Mutational refinement of a nanobody against an SRPBCC family protein

The target was an SRPBCC family protein, or possibly one domain of it, with this sequence: MGPRAGRLTFEGDFATLTFERTLRHPVEAVWEAITDPEHLAQWYLTQARLDPRRGGTIDYLSGPARLHVTGKILAWEPPRVFEHEWNVEPRKDLAKGERSIVRWELTPVGDTTLLRFSHRRLTRQTAVVFAGGMHAFLDRLEDQLEGRPLGDWLTRVGQVRPEYPQWGSGGGADR

Its site combined a largely hydrophobic helical surface with one strand and several loops. The starting binder was a 112-residue nanobody: EVQLVESGGGLVQAGGSLRLSCVASGITVGAGLLAWYRQPPGNERDWVATIYFLFSKYADSVKGRFTVSRDNAKNTLYLQMNSLEPEDTATYYCWDYDNKIWGQGTLVTVSS

Here is the predicted structure of the unmutated complex.
């Protein structure tokens, strides 16, 4: 897999998806991009409402599927740490729902930012799907920060999915 | 090896409905990036719909009339086609973006 690719690890019935990206932008700019609803509406295709504090909440219509995601904010340490639940209620096409956790960690490195993303306690199948989807979103985050036009997300998903293990053969990449 | 097998095509009157199936082997439909395309007689293949996770996207010409779905237990992708028009006449194919594999197609003919 390429250096920009995410990694999947598995523990029992659950999975953790992680990404690391070096972004040539100050930590404050990256923080704004991952927390401001106007930014999230663009690169992340997410209609976001949040109460930005530890113990606050997020309420997202996430991605082009407009998946209703709710959760408690577990850590709010601007401009470095944003951690929140990522919960989806059971529904016809996602029978078990999801009870998962997203964590963003930003480390300033000179004039750049090391971004670490994790999404843990995902069901295995969702984690395999999210590897390509989140990869495409992070590419769009970088494009937005650079002032480049944002391409079609689904097109980018198709382009990046070959970097991940075949999704019928074991549920994704191993560590 | 990946295989996709379409079925369910046939002759239907305008205004009618039809459900197409695409049975997959060698892949897991629920985790796939999968699509339906159609090829009208004498024309190129046109994109109809894509499904990825819980997201489905449709060509403007079929929005509101066609629905893509899947049944993970049967490893099958569906295309429900309602309010069919003669312009929907085509051979319908399922497509696996990951493996770049087409099915053999199933013919739908919509009569006036």
């Amino acid at each position: 897999m390429g250096p920009r690719a995410g990694r999947l690890t598995f523990e029992g019935d659950f999975a953790t998806l992680t990404f690391e990206r070096t972004l040539r932008h100050p930590v404050e700019a990256v923080w704004e991009a991952i927390t401001d609803p106007e930014h999230l509406a663009q690169w992340y295709l997410t209609q976001a409402r949040l109460d930005p504090r530890r113990g606050g909440t997020i309420d997202y219509l996430s991605g082009p599927a407009r998946l209703h995601v709710t959760g408690k904010i577990l850590a709010w340490e601007p401009p470095r740490v944003f951690e929140h639940e990522w919960n989806v209620e059971p529904r016809k096409d996602l029978a078990k729902g999801e009870r998962s956790i997203v964590r963003w960690e930003l480390t300033p490195v000179g004039d750049t930012t090391l971004l670490r993303f994790s999404h843990r306690r995902l069901t295995r199948q969702t984690a395999v799907v999210f590897a390509g989807g989140m990869h495409a979103f992070l590419d769009r985050l970088e494009d937005q920060l650079e002032g480049r036009p944002l391409g079609d997300w689904l097109t980018r998903v198709g382009q990046v999915r070959p970097e991940y293990p075949q999704w019928g053969s074991g549920g994704g990449a191993d560590r | 090896e990946v295989q996709l097998v379409e079925s369910g095509g046939g002759l239907v009157q305008a205004g009618g409905s039809l459900r197409l199936s695409c049975v997959a082997s060698g892949i897991t439909v629920g985790a796939g990036l999968l699509a339906w395309y159609r090829q009208p007689p004498g024309n190129e293949r046109d994109w109809v719909a894509t499904i990825y996770f819980l997201f489905s996207k449709y060509a403007d010409s079929v929005k509101g009339r066609f629905t893509v779905s899947r049944d993970n237990a049967k490893n099958t992708l569906y295309l429900q086609m309602n309010s069919l028009e003669p312009e929907d006449t085509a051979t319908y194919y399922c497509w696996d973006y990951d493996n770049k594999i087409w099915g053999q197609g199933t013919l739908v003919t919509v009569s006036s």

Residues are numbered sequentially along each chain, not by an antibody scheme. Structures and effects on binding were all computed, and none was measured. Each round mutated the best nanobody so far, the incumbent, and was compared with it.

Round 1 combined Leu54→Arg and Phe55→Trp in CDR2 and ranked far worse. Leu54 had rested against target Leu67 and Asp93, and Phe55 against target Pro64, Ala65 and Leu154. The mutant could not be placed reliably, perhaps because larger side chains crowded these loops.

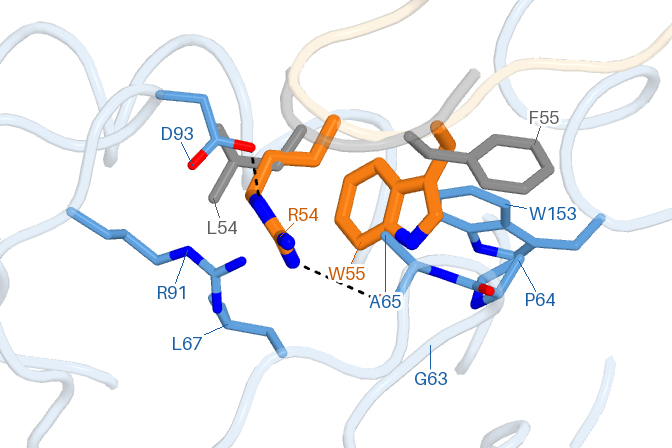
Leu54→Arg and Phe55→Trp near target Pro64, Ala65, Leu67 and Asp93, with old side chains gray, new ones orange and target residues blue. Each close-up shows one of several predicted models, with close polar atoms joined by dashes; some don't hold up in repeat predictions, and the text doesn't count them.

Round 2 introduced Thr28→Leu in CDR1 with Asp96→Ile and Asp98→Phe in CDR3, and scored far below the incumbent, again without a dependable binding mode. Thr28 had touched target Trp167, while Asp96 had no stable partner. Removing the salt bridge from Asp98 to target Arg161 was a plausible but unisolated cause.

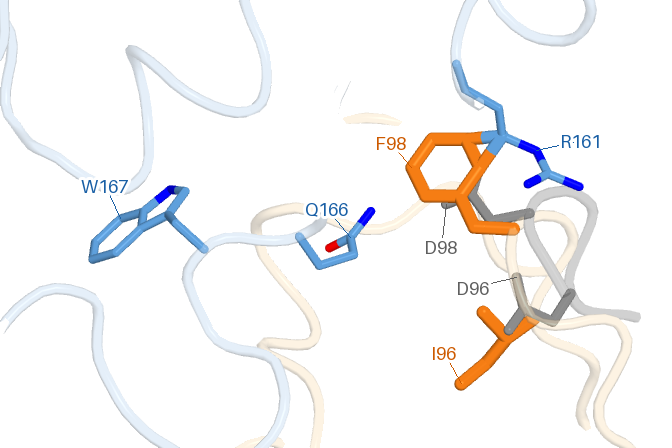
Asp98→Phe and Asp96→Ile near target Arg161, Gln166 and Trp167.

In round 3, Leu54→Gly with Tyr97→Asn was predicted to strengthen binding, and both were carried forward. Gly54 gave up the leucine's packing, but neighbouring Phe53 gained contact with target Ala65. In CDR3, where Tyr97 had made no lasting contact, Asn97 hydrogen-bonded to the backbone of target Gly158. Either mutation could have supplied the gain.

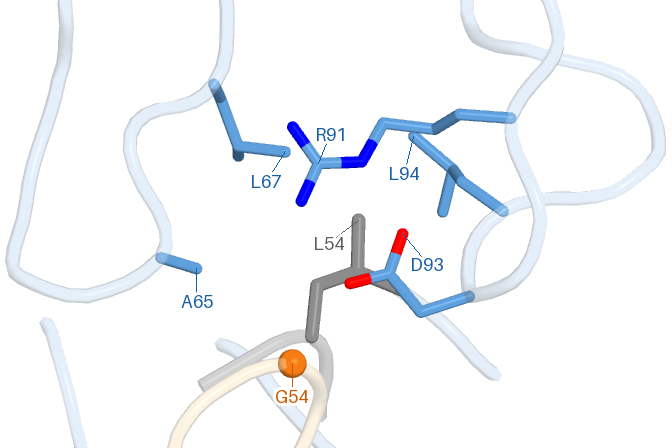
Leu54→Gly near target Ala65, Leu67 and Asp93.

Round 4, Gly30→Phe in CDR1, left the ranking essentially unchanged and was not adopted. The ring lay against target Gln125 and Val129, which glycine had only grazed. Binder Ala31 lost Gln125 and Phe53 lost target Asp93, possibly cancelling any benefit.

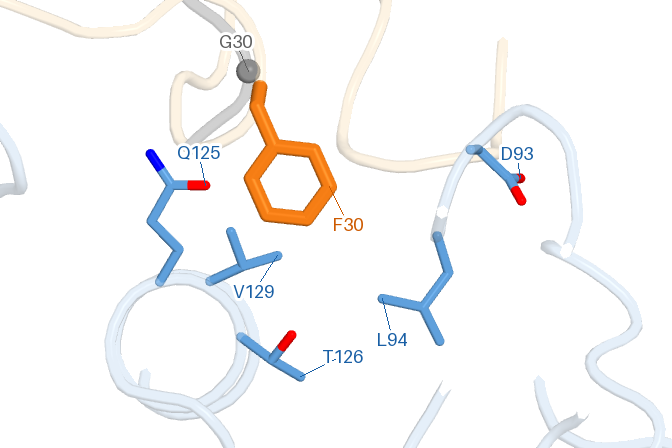
Gly30→Phe near target Gln125 and Val129.

Asn97→Arg, in round 5, ranked far worse. Arginine still touched target Gly158 but lacked the backbone hydrogen bond, suggesting that a short amide suited this helix better. A positive charge near target Arg161 may also have been unfavorable.

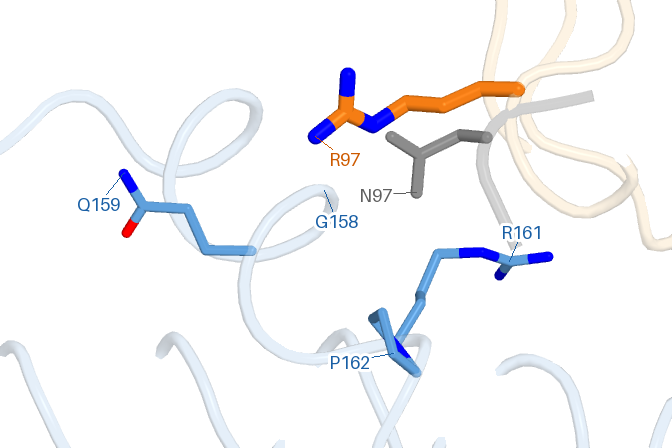
Asn97→Arg near target Gly158 and Arg161.

Round 6 paired Gly54→Asn with Asn99→Arg in CDR3 and scored below the incumbent. Asn54 settled against target Asp93, and Arg99 hydrogen-bonded to the backbone of target Trp167, where asparagine had merely brushed Gln166. However, binder Phe53 lost target Ala65 and Asp93, hinting that a side chain at 54 displaced it.

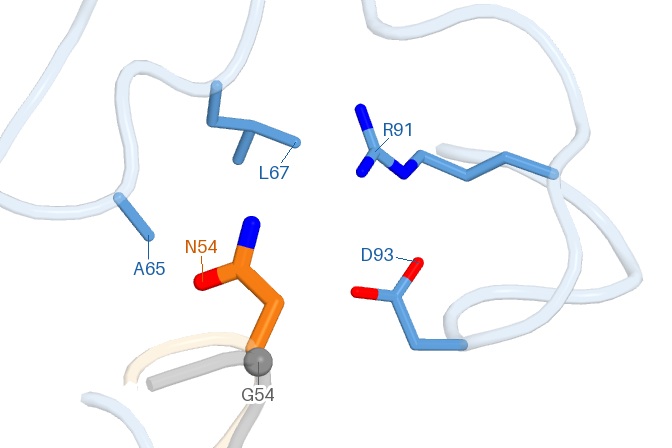
Gly54→Asn near target Ala65 and Asp93.

The CDR1 mutations of round 7, Thr28→Ile and Ala31→Arg, were predicted to weaken binding greatly. In the incumbent, Thr28 made a backbone hydrogen bond with target Gln166, and Ala31 another with target Arg161. Both disappeared, and the replacements only skimmed the surface. Arginine may have been too bulky for so close an approach, though neither mutation was tried alone.

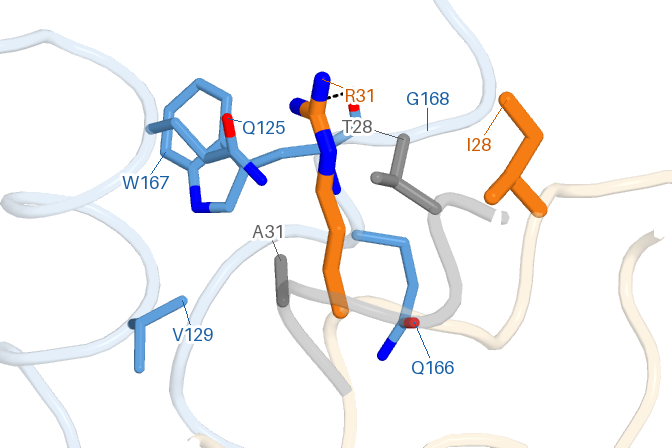
Ala31→Arg and Thr28→Ile near target Gln125, Gln166 and Trp167.

Round 8 combined Gly30→Phe, Phe55→Val and Ser56→Thr and scored level with the incumbent, which stayed. Phe30 again met target Gln125 and Val129. Val55 kept target Pro64 and exchanged Leu154 for Ala65 and Trp153, while CDR2 position 56 had no steady contact in either form.

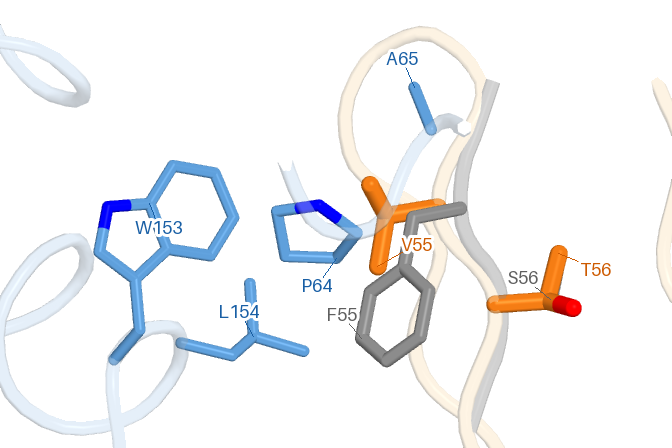
Phe55→Val and Ser56→Thr near target Pro64, Ala65, Trp153 and Leu154.

Phe55→Tyr, in round 9, made no appreciable difference and was set aside. Both rings lay against target Pro64 and Leu154, and the added hydroxyl found no partner.

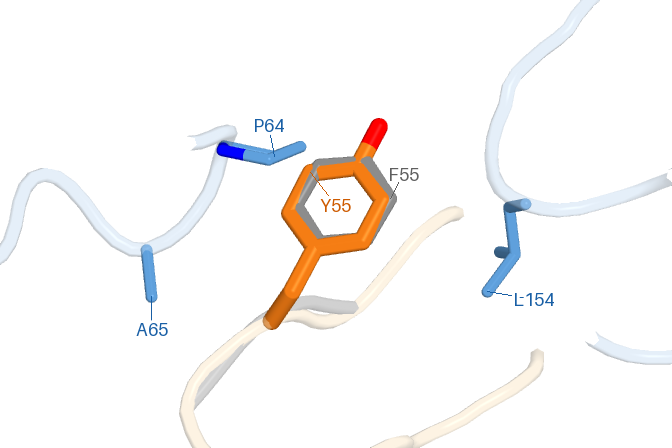
Phe55→Tyr near target Pro64 and Leu154.

In round 10, Tyr52→Glu in CDR2 ranked far worse. The tyrosine had nestled among target Val129, Trp153, Leu154, Val157 and Arg161, hydrogen-bonding to the backbone of Val129 and Gly133. Glutamate yielded no credible complex, probably because a carboxylate could not replace a ring in such nonpolar surroundings.

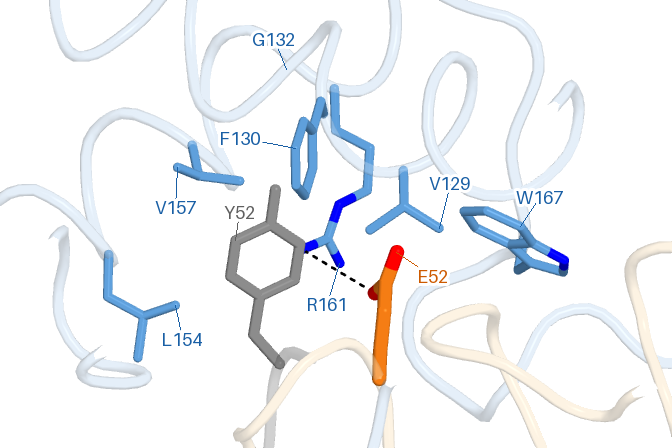
Tyr52→Glu near target Val129, Leu154, Val157 and Arg161.

Round 11, Gly54→His, scored far below the incumbent. Histidine added packing and a hydrogen bond with target Asp93, yet binder Phe53 lost target Ala65, Asp93 and Leu94. As in round 6, glycine's value seemed to lie in leaving room for its neighbour.

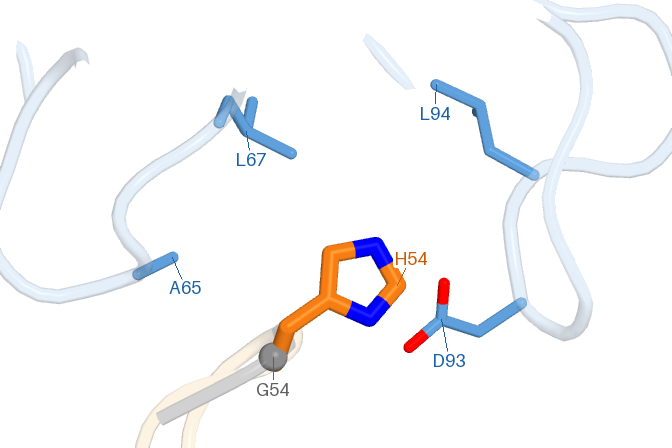
Gly54→His near target Ala65, Asp93 and Leu94.

Round 12 brought together Gly30→Phe, Tyr52→Phe and Ser56→Thr and ranked worse. Phe52 retained the tyrosine's packing without its hydrogen bonds, and Thr56 stayed out of contact. Phe30 covered target Gln125 and Val129, while binder Ala31, Phe53 and Asn97 each lost a contact. No single mutation could be blamed.

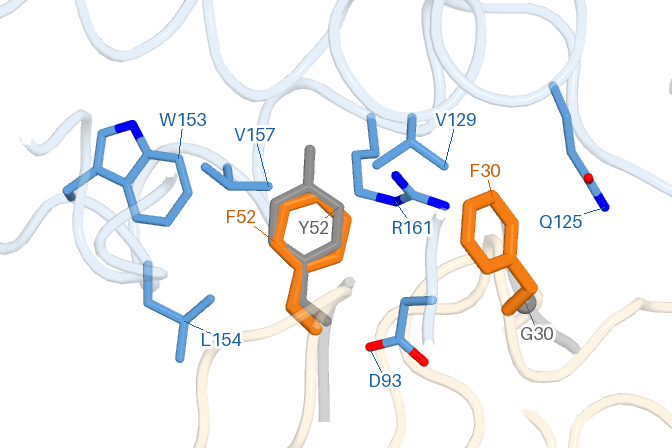
Tyr52→Phe and Gly30→Phe near target Gln125, Val129, Trp153 and Val157.

For Leu33→Lys, Phe55→Tyr and Asn97→Asp in round 13, the prediction was much weaker binding. In CDR1, Leu33 had packed against target Val157 and Arg161, whereas lysine shifted to Leu154 and Gly158. Asp97, unable to donate a side-chain hydrogen bond, scarcely touched Gly158. Since Tyr55 kept its contacts and had been neutral alone, the new charges were the likelier cause.

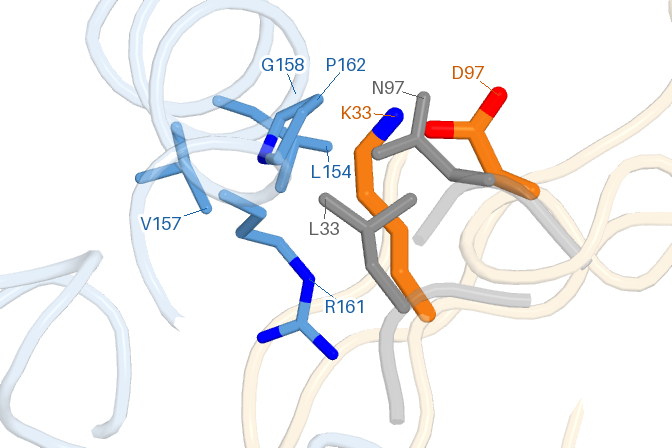
Leu33→Lys and Asn97→Asp near target Val157, Gly158 and Arg161.

Round 14 tested Phe55→Val alone, which scored above the incumbent and replaced it. Valine kept target Pro64 and traded Leu154 for Ala65, while binder Tyr52 gained packing against target Gly133. A compact hydrophobic group apparently fitted the loop better, although the contacts did not explain why round 8 had shown no gain.

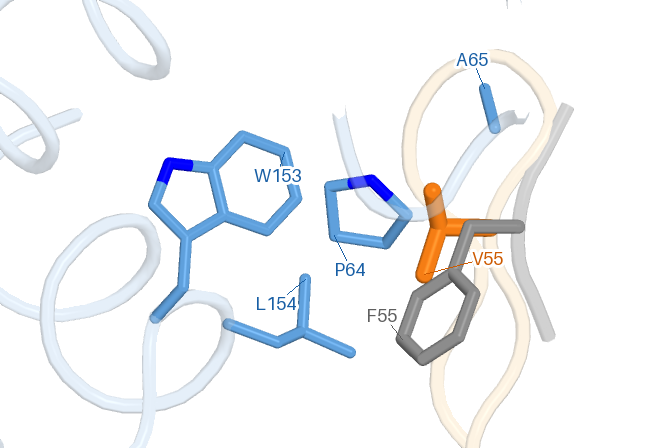
Phe55→Val near target Pro64, Ala65 and Leu154.

In round 15, Tyr52→Phe with Ser56→Thr ranked about equally and was not retained. Phe52 lost the hydrogen bonds and the contact with target Gly133 but kept the remaining packing, and Thr56 had no partner. The ring therefore appeared to matter more than the hydroxyl.

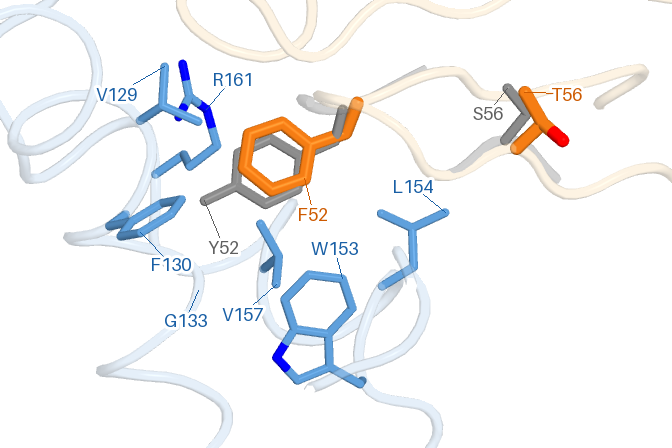
Tyr52→Phe and Ser56→Thr near target Val129, Gly133 and Trp153.

Round 16, Tyr52→Phe with Asn97→Leu, was predicted to weaken binding. Phe52 packed as in round 15, but Leu97 hardly reached target Gly158 and could not hydrogen-bond to it. Binder Asp98 also lost packing against target Arg161. Comparison with round 15 pointed to the leucine.

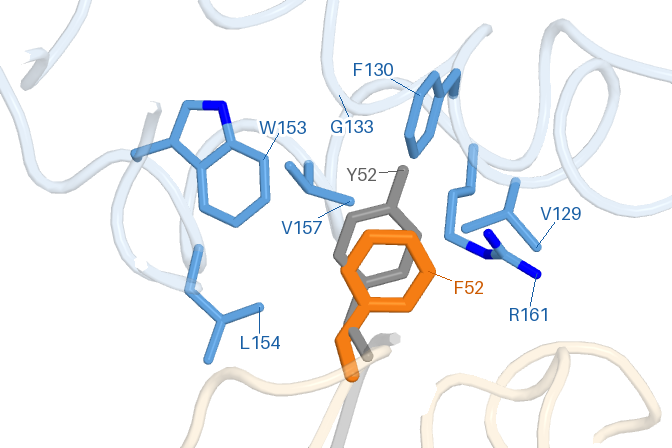
Tyr52→Phe near target Val129, Trp153 and Val157.

Gly30→Phe returned alone in round 17 and scored below the incumbent. The ring again lay on target Gln125 and Val129, but binder Ala31 lost Gln125, Tyr52 lost target Gly133, and Thr28 lost its hydrogen bond to target Gln166. The added bulk seemed to rearrange contacts without benefit, at a cost that depended on the background.

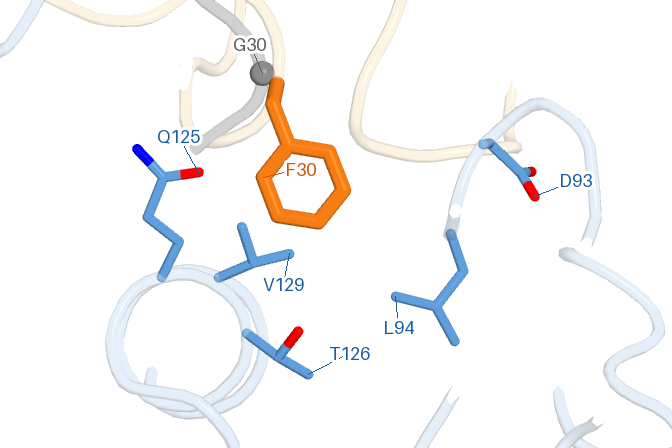
Gly30→Phe near target Gln125, Thr126 and Val129.

Round 18 combined Thr28→Val, Gly32→Ser and Tyr52→Phe, ranked better and became the incumbent. Val28 exchanged the backbone hydrogen bond with target Gln166 for packing against Trp167 and Gly168, while binder Asp98 gained a backbone hydrogen bond with Gln166. Ser32, like glycine, only brushed target Arg161, and Phe52 preserved most of the ring's packing. As Phe52 had brought no gain in round 15, the CDR1 mutations probably contributed, but their shares were unresolved.

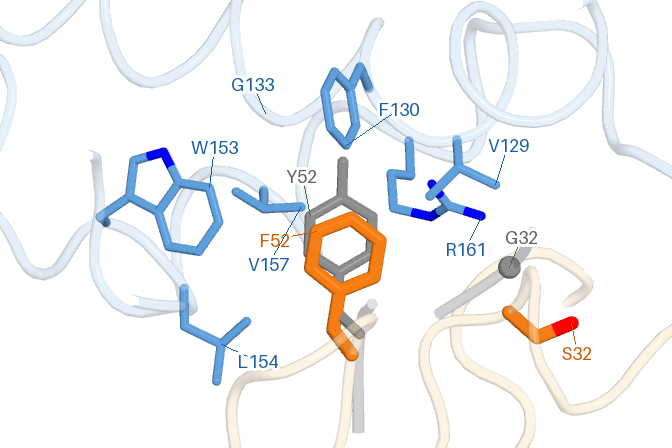
Tyr52→Phe and Gly32→Ser near target Val129, Val157 and Arg161.

This design was the best overall and ranked far better than the start, with a confidently predicted interface. It carried Thr28→Val, Gly32→Ser, Tyr52→Phe, Leu54→Gly, Phe55→Val and Tyr97→Asn: EVQLVESGGGLVQAGGSLRLSCVASGIVVGASLLAWYRQPPGNERDWVATIFFGVSKYADSVKGRFTVSRDNAKNTLYLQMNSLEPEDTATYYCWDNDNKIWGQGTLVTVSS

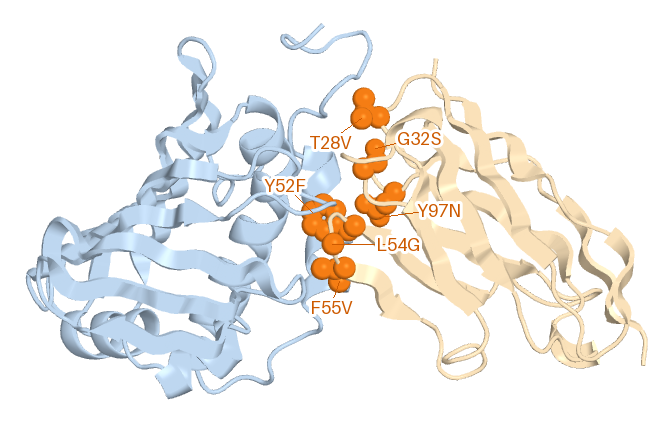
The final complex, with the target pale blue, the binder pale orange and side chains that differ from the start as orange spheres.

The predictions favored an aromatic ring at binder position 52, seated among target Val129, Trp153, Leu154, Val157 and Arg161, with the hydroxyl optional. Binder Phe53 covered target Ala65, Leu67, Asp93, Leu94 and Phe130, and was best accompanied by glycine at 54 and a compact valine at 55 against target Pro64 and Ala65. In CDR1, the preferred design placed Val28 and a small Ala31 against target Trp167, and a nonpolar Leu33 against target Val157 and Arg161.

Around this core, the predictions favored Asn97 for its hydrogen bond to target Gly158. They also retained salt bridges from binder Asp98 to target Arg161 and from binder Lys57 to target Asp152, although neither was tested in isolation. The substitutions to avoid were glutamate at 52, bulk at 54 and arginine at 97 and, on less direct evidence, other replacements of Asn97 and positive charges at 31 or 33. Phenylalanine at 30 added contacts but never improved the ranking.